# Fitting a nanobody to a LytTR family transcriptional regulator

This site poses a mixed chemical problem. Aromatic and aliphatic side chains lie along the target's strands, interspersed with charged groups and bordered by polar loops. A binder must cover the greasy surface without stranding those polar groups away from water.

The target was a LytTR family regulator from Eubacterium ventriosum, possibly a single domain: MLELKDGRKIIINSIVYTTFSGHYVTIFMSDGEQIQTRSTQKDFEKMMESFGQLIPSFKGVMVNLEQVDGIEEDRFRMKDGEFVPISRRKYGEVKKQYTDFLMKKLMEKEET

The starting binder was a 112-residue nanobody: EVQLVESGGGLVQAGGSLRLSCVASGITSGYQVRAWYRQPPGNERDWVATIGRFITDYADSVKGRFTVSRDNAKNTLYLQMNSLEPEDTATYYCWDFRNKIWGQGTLVTVSS

Co-folded model of the target and the binder:
């Protein structure tokens, strides 16, 4: 559960991706709603990364790895049909983060 | 309930142009990823184009000839088809990734 500065509460797994512009972050929810909150990009990214499933993808955009169906070429294929670019500079790092996330999920499933 | 209605199909001479429309009605919230598909006579439904928030993408067979766009105020998705060829003959369908629904289709016939 993420709590915004204005007291609104958001289920982390319901976040698909976020975008940053100006002084605002837009949070795109799995039900199609958009939630905007004021934050610096640095502060928001640090907070989101602490949950362990949201990572930066490209230019101010973070994706929720729980909402990714796969990687095609240089982009994420999202469960909602969206494609989100992956920064060329960060591609190796982002791909590693995704594969590590998948391996962690597989190991958790086998332990149960 | 979301409904998709395609229109703008018809008979056109090879080399000609058509603009298809897909009007969405019903309760929609937030952004939806939309796509065009087509089904040639006697064949399976093929992907044509997808328009998302970050990436607009096309099948190789239509690149440079077709352009997908949207008018959010009218809840309408467009497909501009130029330099039409007989092989473009098909029923064209609109797809909504969030609601997982098809329109009823609009027939395009390209004569030589």
């Amino acid at each position: 559960m993420l709590e915004l500065k204005d007291g609104r509460k958001i289920i982390i797994n319901s976040i698909v991706y976020t975008t940053f512009s100006g002084h605002y972050v837009t949070i795109f929810m799995s039900d199609g709603e958009q939630i905007q909150t004021r934050s610096t990009q640095k502060d928001f990214e640090k907070m989101m990364e602490s949950f362990g499933q949201l990572i930066p993808s490209f230019k101010g955009v973070m994706v929720n790895l729980e909402q990714v169906d796969g990687i095609e070429e240089d982009r994420f294929r999202m469960k909602d049909g969206e494609f989100v670019p992956i920064s060329r500079r960060k591609y190796g790092e982002v791909k590693k983060q995704y594969t590590d996330f998948l391996m962690k999920k597989l190991m958790e499933k086998e332990e149960t | 309930e979301v409904q998709l209605v395609e229109s703008g199909g018809g008979l056109v001479q090879a080399g000609g142009s058509l603009r298809l429309s897909c009007v969405a009605s019903g309760i929609t919230s937030g952004y939806q990823v939309r796509a065009w598909y087509r089904q040639p006579p006697g064949n399976e439904r093929d992907w044509v184009a997808t328009i998302g928030r970050f990436i607009t993408d096309y099948a190789d067979s239509v690149k440079g000839r077709f352009t997908v766009s949207r008018d959010n105020a009218k809840n309408t998705l467009y497909l501009q088809m130029n330099s039409l060829e007989p092989e473009d003959t098909a029923t064209y369908y609109c797809w909504d990734f969030r609601n997982k629904i098809w329109g009823q289709g609009t027939l395009v016939t390209v004569s030589s």

Numbering runs sequentially along each chain, rather than by an antibody scheme. All structures and binding effects were evaluated computationally, and none was measured. Each variant was built from and compared with the current lead, initially the starting nanobody.

## G to Y at position 30, R to A at position 53

In CDR1, G30 grazed target G32. In CDR2, R53 lay against target Y17 and F28, hydrogen-bonding to Y17 and, through its backbone, to target E82. The predicted verdict was greatly reduced binding. No reliable pose emerged. Alanine may have left the aromatic pair uncovered, or tyrosine may have strained the loop.

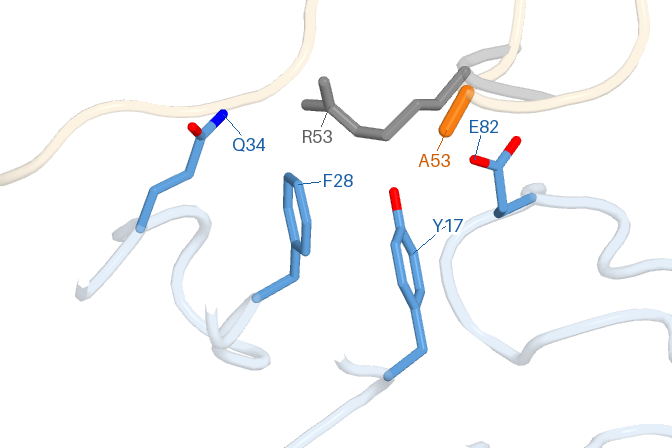
R to A at position 53 near target Y17, F28 and E82, with the old side chain gray, the new orange and target residues blue. Only one of the repeated predictions is pictured each time, with dashes for its possible hydrogen bonds; some don't hold up in repeat predictions, and the text doesn't count them.

## F to T at position 54, R to E at position 98

F54 in CDR2 nestled among target Y17, T19, F58, V61, E82, V84 and P85, while R98 in CDR3 touched target D31 and G32. The computed binding outlook was strongly negative, and the complex could not be modelled confidently. Threonine probably underfilled the hydrophobic patch, while glutamate brought negative charge toward an acidic loop.

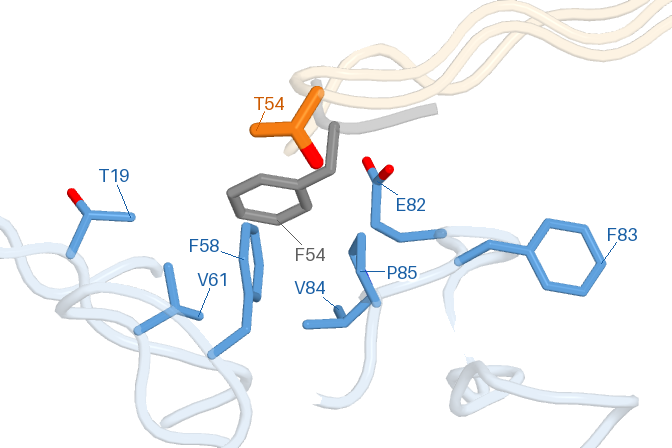
F to T at position 54, overlaid on the earlier pose beside target F58, V61 and V84.

## F to Y at position 54, D to Y at position 57

F54 occupied that patch, and D57 in CDR2 formed a salt bridge with target R75. Predicted affinity fell sharply relative to the current lead, leaving no trustworthy pose. Burying a hydroxyl and removing a charge pair were both plausible costs.

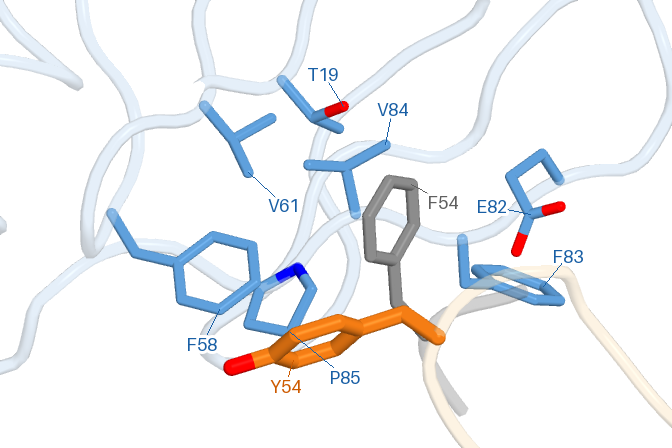
F to Y at position 54, overlaid on the earlier pose beside target F58, V61 and P85.

## S to E at position 29, F to Y at position 97

S29 in CDR1 brushed target G32 and E33, and F97 in CDR3 rested on target D80 and G81. The predicted affinity exceeded that of the current lead, so both swaps were kept.

E29 remained peripheral, whereas Y97 now lay on target G81 and F83. Binder V33 also reached target F83, and binder R98 gained a salt bridge with target D80. Better coverage of F83 may have helped, although neither swap was tested alone.

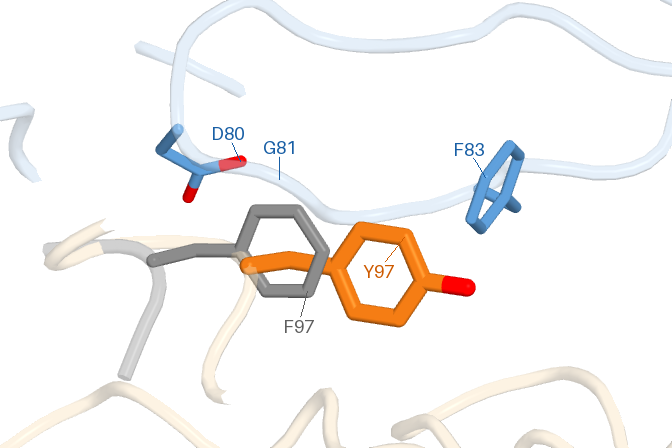
F to Y at position 97 beside target D80, G81 and F83.

## Y to L at position 97, R to K at position 98

Y97 covered target G81 and F83, while R98 bonded to target D80 and the backbone of target S30. The modelled verdict was reduced binding. L97 touched only target D80, and K98 only target G32. Lysine preserved the charge but not the bonds, suggesting that side-chain geometry mattered here.

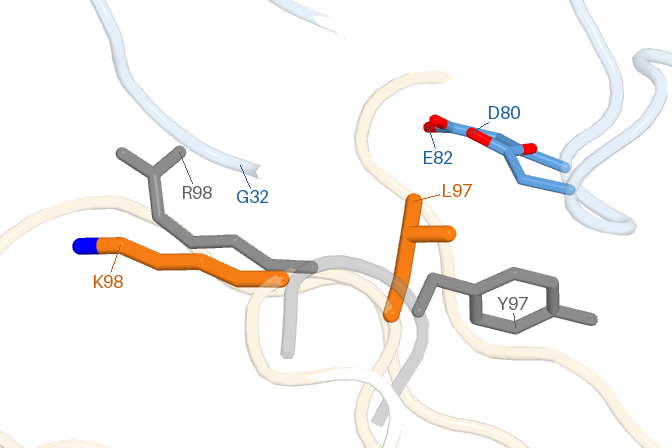
Y to L at position 97 and R to K at position 98 near target G32, D80 and E82, with the old binder overlaid on the new pose.

## I to L at position 55, D to S at position 57

I55 in CDR2 sat against target R75, F83 and P85, and D57 paired with R75. The predicted outlook for binding was strongly negative. Leucine kept the same neighbors, but serine merely touched target F83. The missing salt bridge was the likelier cause, though binder V33 and Y97 also left F83.

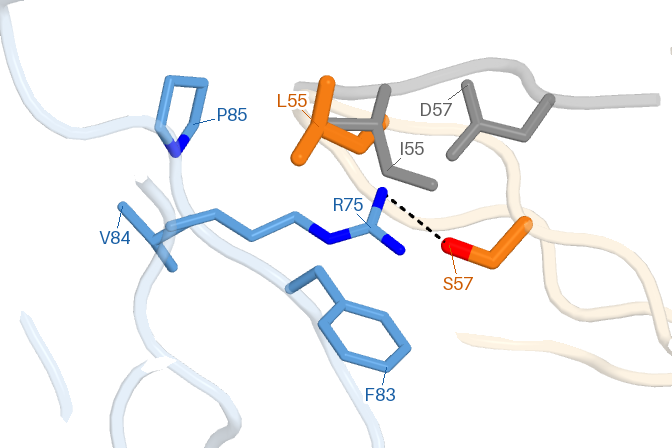
I to L at position 55 and D to S at position 57 beside target R75, F83 and P85.

## E to A at position 29, R to L at position 53

E29 skimmed target G32 and E33, while R53 contacted target Y17, F28 and E82. Computed affinity decreased against the current lead. A29 stayed marginal, and L53 kept arginine's neighbors without hydrogen-bonding to Y17. That loss may have contributed, as may the withdrawal of binder V33 and Y97 from target F83.

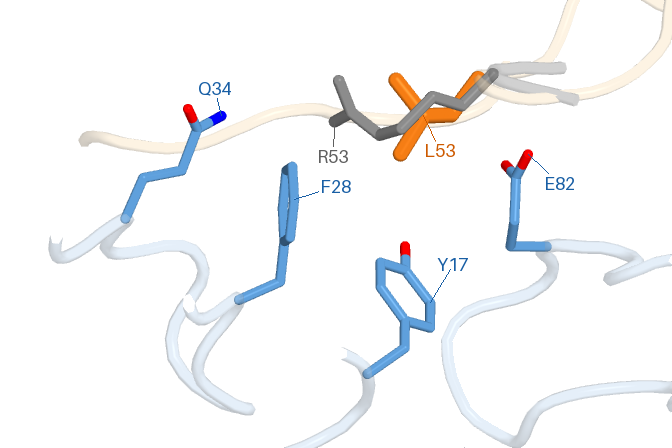
R to L at position 53 beside target Y17, F28 and E82.

## F to M at position 54, Y to R at position 97

F54 filled the hydrophobic patch, and Y97 lay on target G81 and F83. The predicted affinity trailed the current lead's by a wide margin.

M54 retained target Y17, V61, V84 and P85 but missed T19, F58 and E82. R97 hydrogen-bonded to the backbone of target G81 but approached target R77. Incomplete filling and charge repulsion could each have hurt.

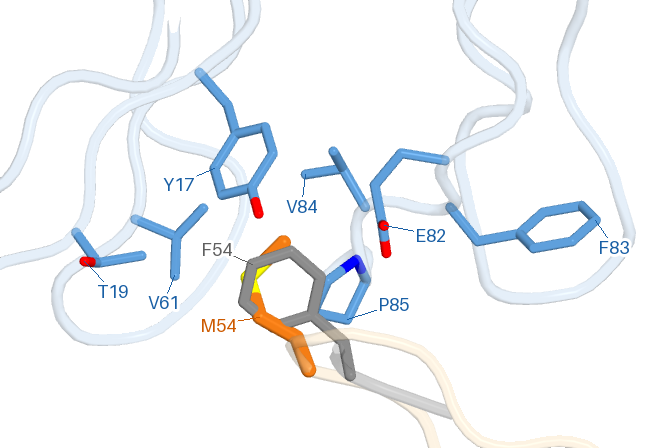
F to M at position 54 among target Y17, V61, V84 and P85.

## F to Y at position 54, R to Y at position 98

F54 sat in its patch, and R98 held target S30 and D80. The computed verdict was much weaker binding, without a dependable pose. Tyrosine at 54 had now accompanied two large drops, hinting that the patch disliked a hydroxyl, although a second swap confounded each case.

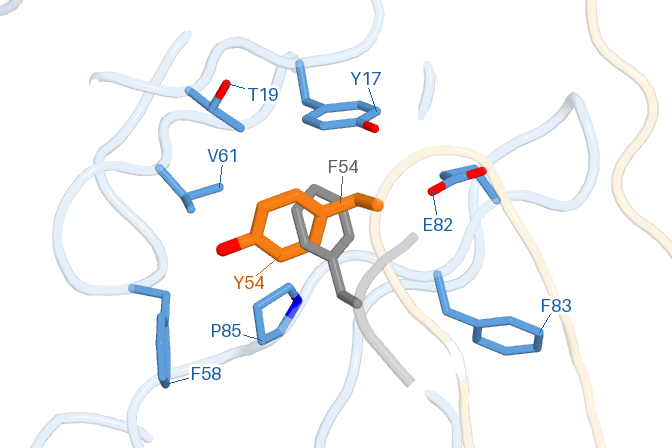
F to Y at position 54 near target Y17, F58 and V61.

## F to N at position 54, R to G at position 98

Again, F54 covered the patch and R98 engaged target S30 and D80. The modelled binding outlook was very unfavorable, and no convincing complex formed. Asparagine was probably too small and polar for the patch, and glycine offered no side chain for bonding.

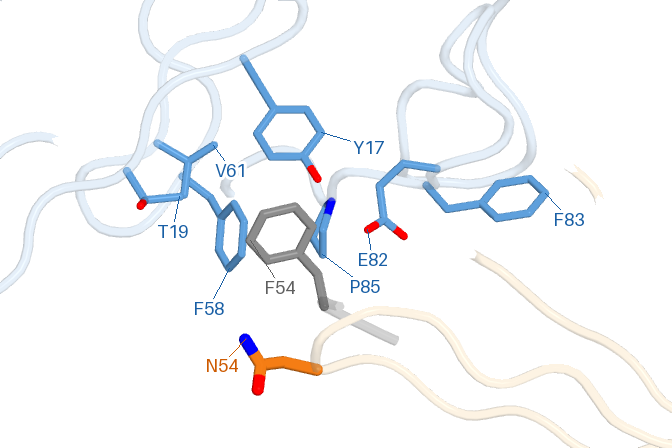
F to N at position 54, overlaid on the earlier pose near target Y17, F58 and V61.

## R to L at position 53, I to S at position 55

R53 lay on target Y17 and F28, and I55 on target R75, F83 and P85. Predicted affinity dropped far below the current lead's. The pose shifted, with L53 still on the aromatic pair and S55 hydrogen-bonding to the backbone of target F83. That bond apparently could not replace the lost packing.

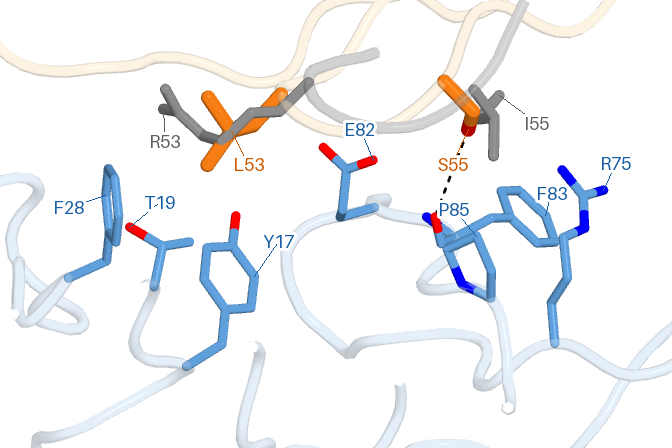
R to L at position 53 and I to S at position 55 near target Y17, F28, R75 and F83.

## R to L at position 53

This variant changed only R53, the hydrogen-bond partner of target Y17. Its expected affinity trailed that of the current lead. Leucine still covered target Y17 and F28, but the Y17 bond vanished, as did contacts from binder V33 and Y97 to target F83. In this background, arginine may have helped seat the other loops.

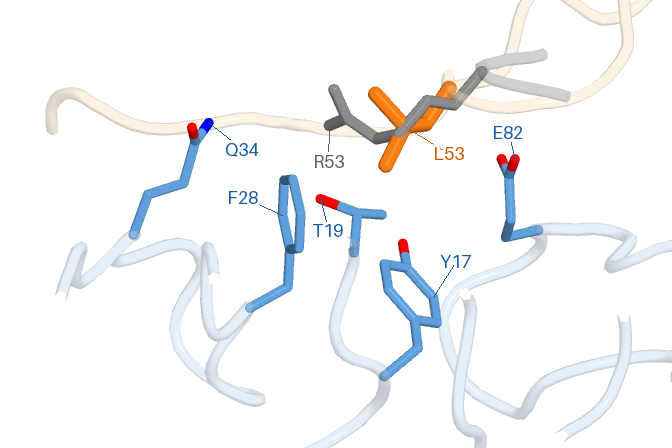
R to L at position 53 near target Y17, F28 and Q34.

## V to A at position 33

V33 in CDR1 touched target G81, E82 and F83. The predicted verdict was improved binding, and this variant became the current lead. A33 touched only E82, and binder R98 lost its salt bridge with target D80. The contacts did not explain the gain, though a smaller side chain may have eased crowding.

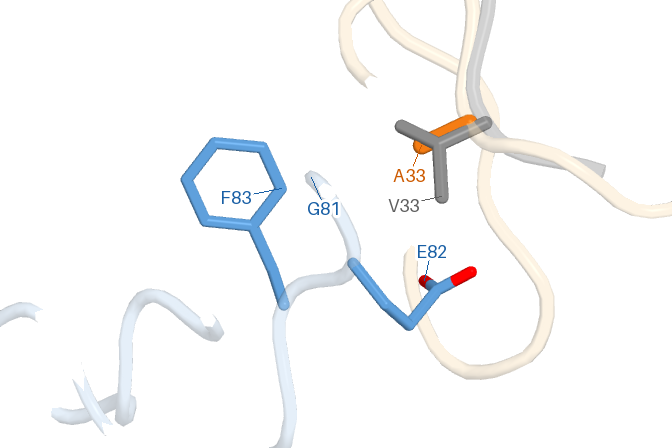
V to A at position 33 beside target G81, E82 and F83.

## Y to R at position 31, I to S at position 55

Y31 in CDR1 lightly touched target Q34 and E82, while I55 rested on target R75, F83 and P85. The computed binding outlook was markedly negative, with no credible pose. Serine at 55 had again accompanied a large drop, suggesting a need for hydrophobic bulk, though R31 may have shared the blame.

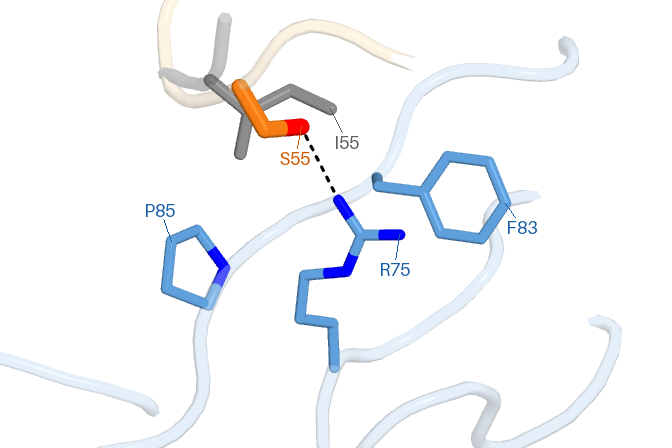
I to S at position 55 near target R75, F83 and P85.

## E to F at position 29, R to I at position 53

E29 now rested on target G32, and R53 retained its contacts with target Y17, F28 and E82. Predicted affinity increased over the current lead, and both swaps were carried forward.

F29 spread across target G32 and E33. I53 packed against Y17, F28 and E82, keeping the backbone bond to E82. Binder Y31 gained contact with target F28 and G32, including a hydrogen bond to the G32 backbone. A closer CDR1 fit may have outweighed losing the Y17 bond.

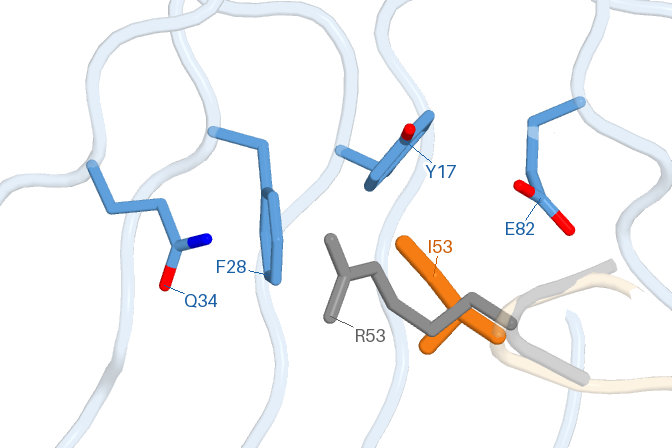
R to I at position 53 beside target Y17, F28 and E82.

## Y to E at position 97, R to K at position 98

Y97 covered target G81 and F83, while R98 touched target D80 and bonded to the backbone of target S30. The modelled affinity fell far short of the current lead's. E97 lost F83, K98 lost the S30 bond, and binder F29 left target G32 and E33. Placing glutamate near acidic D80 may have added repulsion.

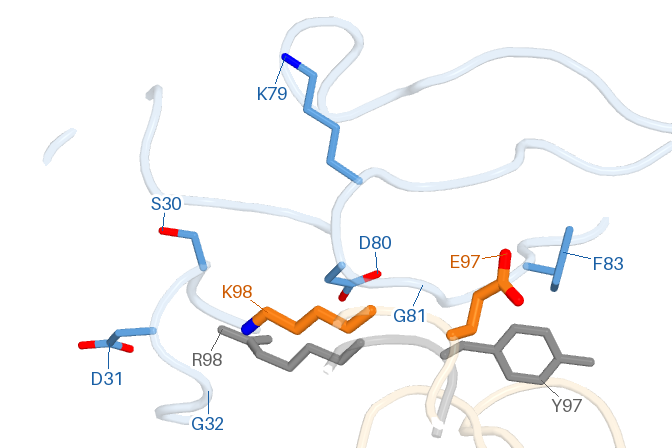
Y to E at position 97 and R to K at position 98 near target S30, D80, G81 and F83.

## I to L at position 53

I53 packed against target Y17, F28 and E82. The predicted verdict was essentially unchanged binding, so the current lead stayed. Leucine reproduced those contacts and the backbone bond. The earlier gain therefore probably owed little to isoleucine's particular shape, and leucine's effect appeared to depend on the surrounding sequence.

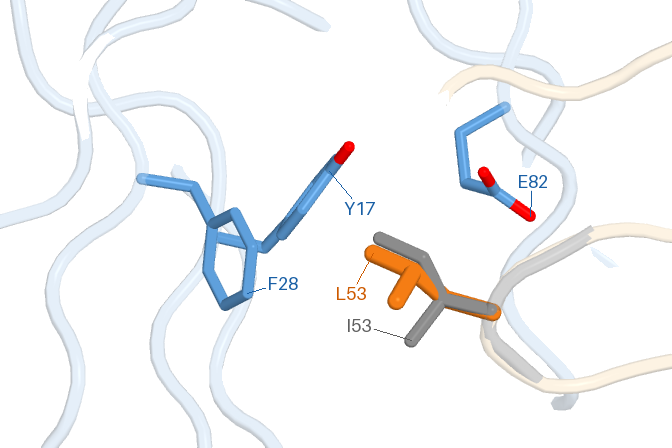
I to L at position 53 beside target Y17, F28 and E82.

## What this target wants from a binder

The best design carried F29, A33, I53 and Y97. It had a confidently modelled interface and was predicted to bind far better than the starting nanobody.

Its sequence was: EVQLVESGGGLVQAGGSLRLSCVASGITFGYQARAWYRQPPGNERDWVATIGIFITDYADSVKGRFTVSRDNAKNTLYLQMNSLEPEDTATYYCWDYRNKIWGQGTLVTVSS

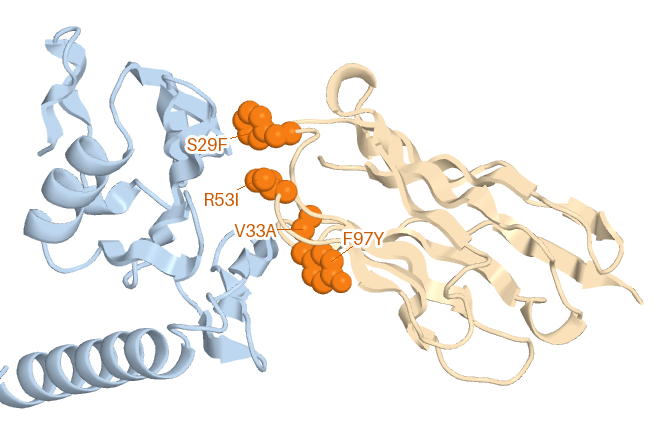
The final complex, with the target pale blue, the binder pale orange and side chains differing from the start as orange spheres.

The predictions favored a hydrophobic CDR2 core: phenylalanine at 54 against target F58, V61, V84 and P85, isoleucine at 55 against target F83, and aspartate at 57 paired with target R75. In the final background, isoleucine or leucine at 53 suited target Y17 and F28.

Around this core, they favored aromatic residues at binder positions 29 and 31 near target G32, a small alanine at 33, tyrosine at 97 over target G81 and F83, and arginine at 98 reaching target S30 and D80.

The changes to avoid were replacing binder F54, D57 or R98, putting serine at 55, and putting leucine or a charged residue at 97. Each was tested only alongside another swap, so these warnings remained inferences about predicted binding.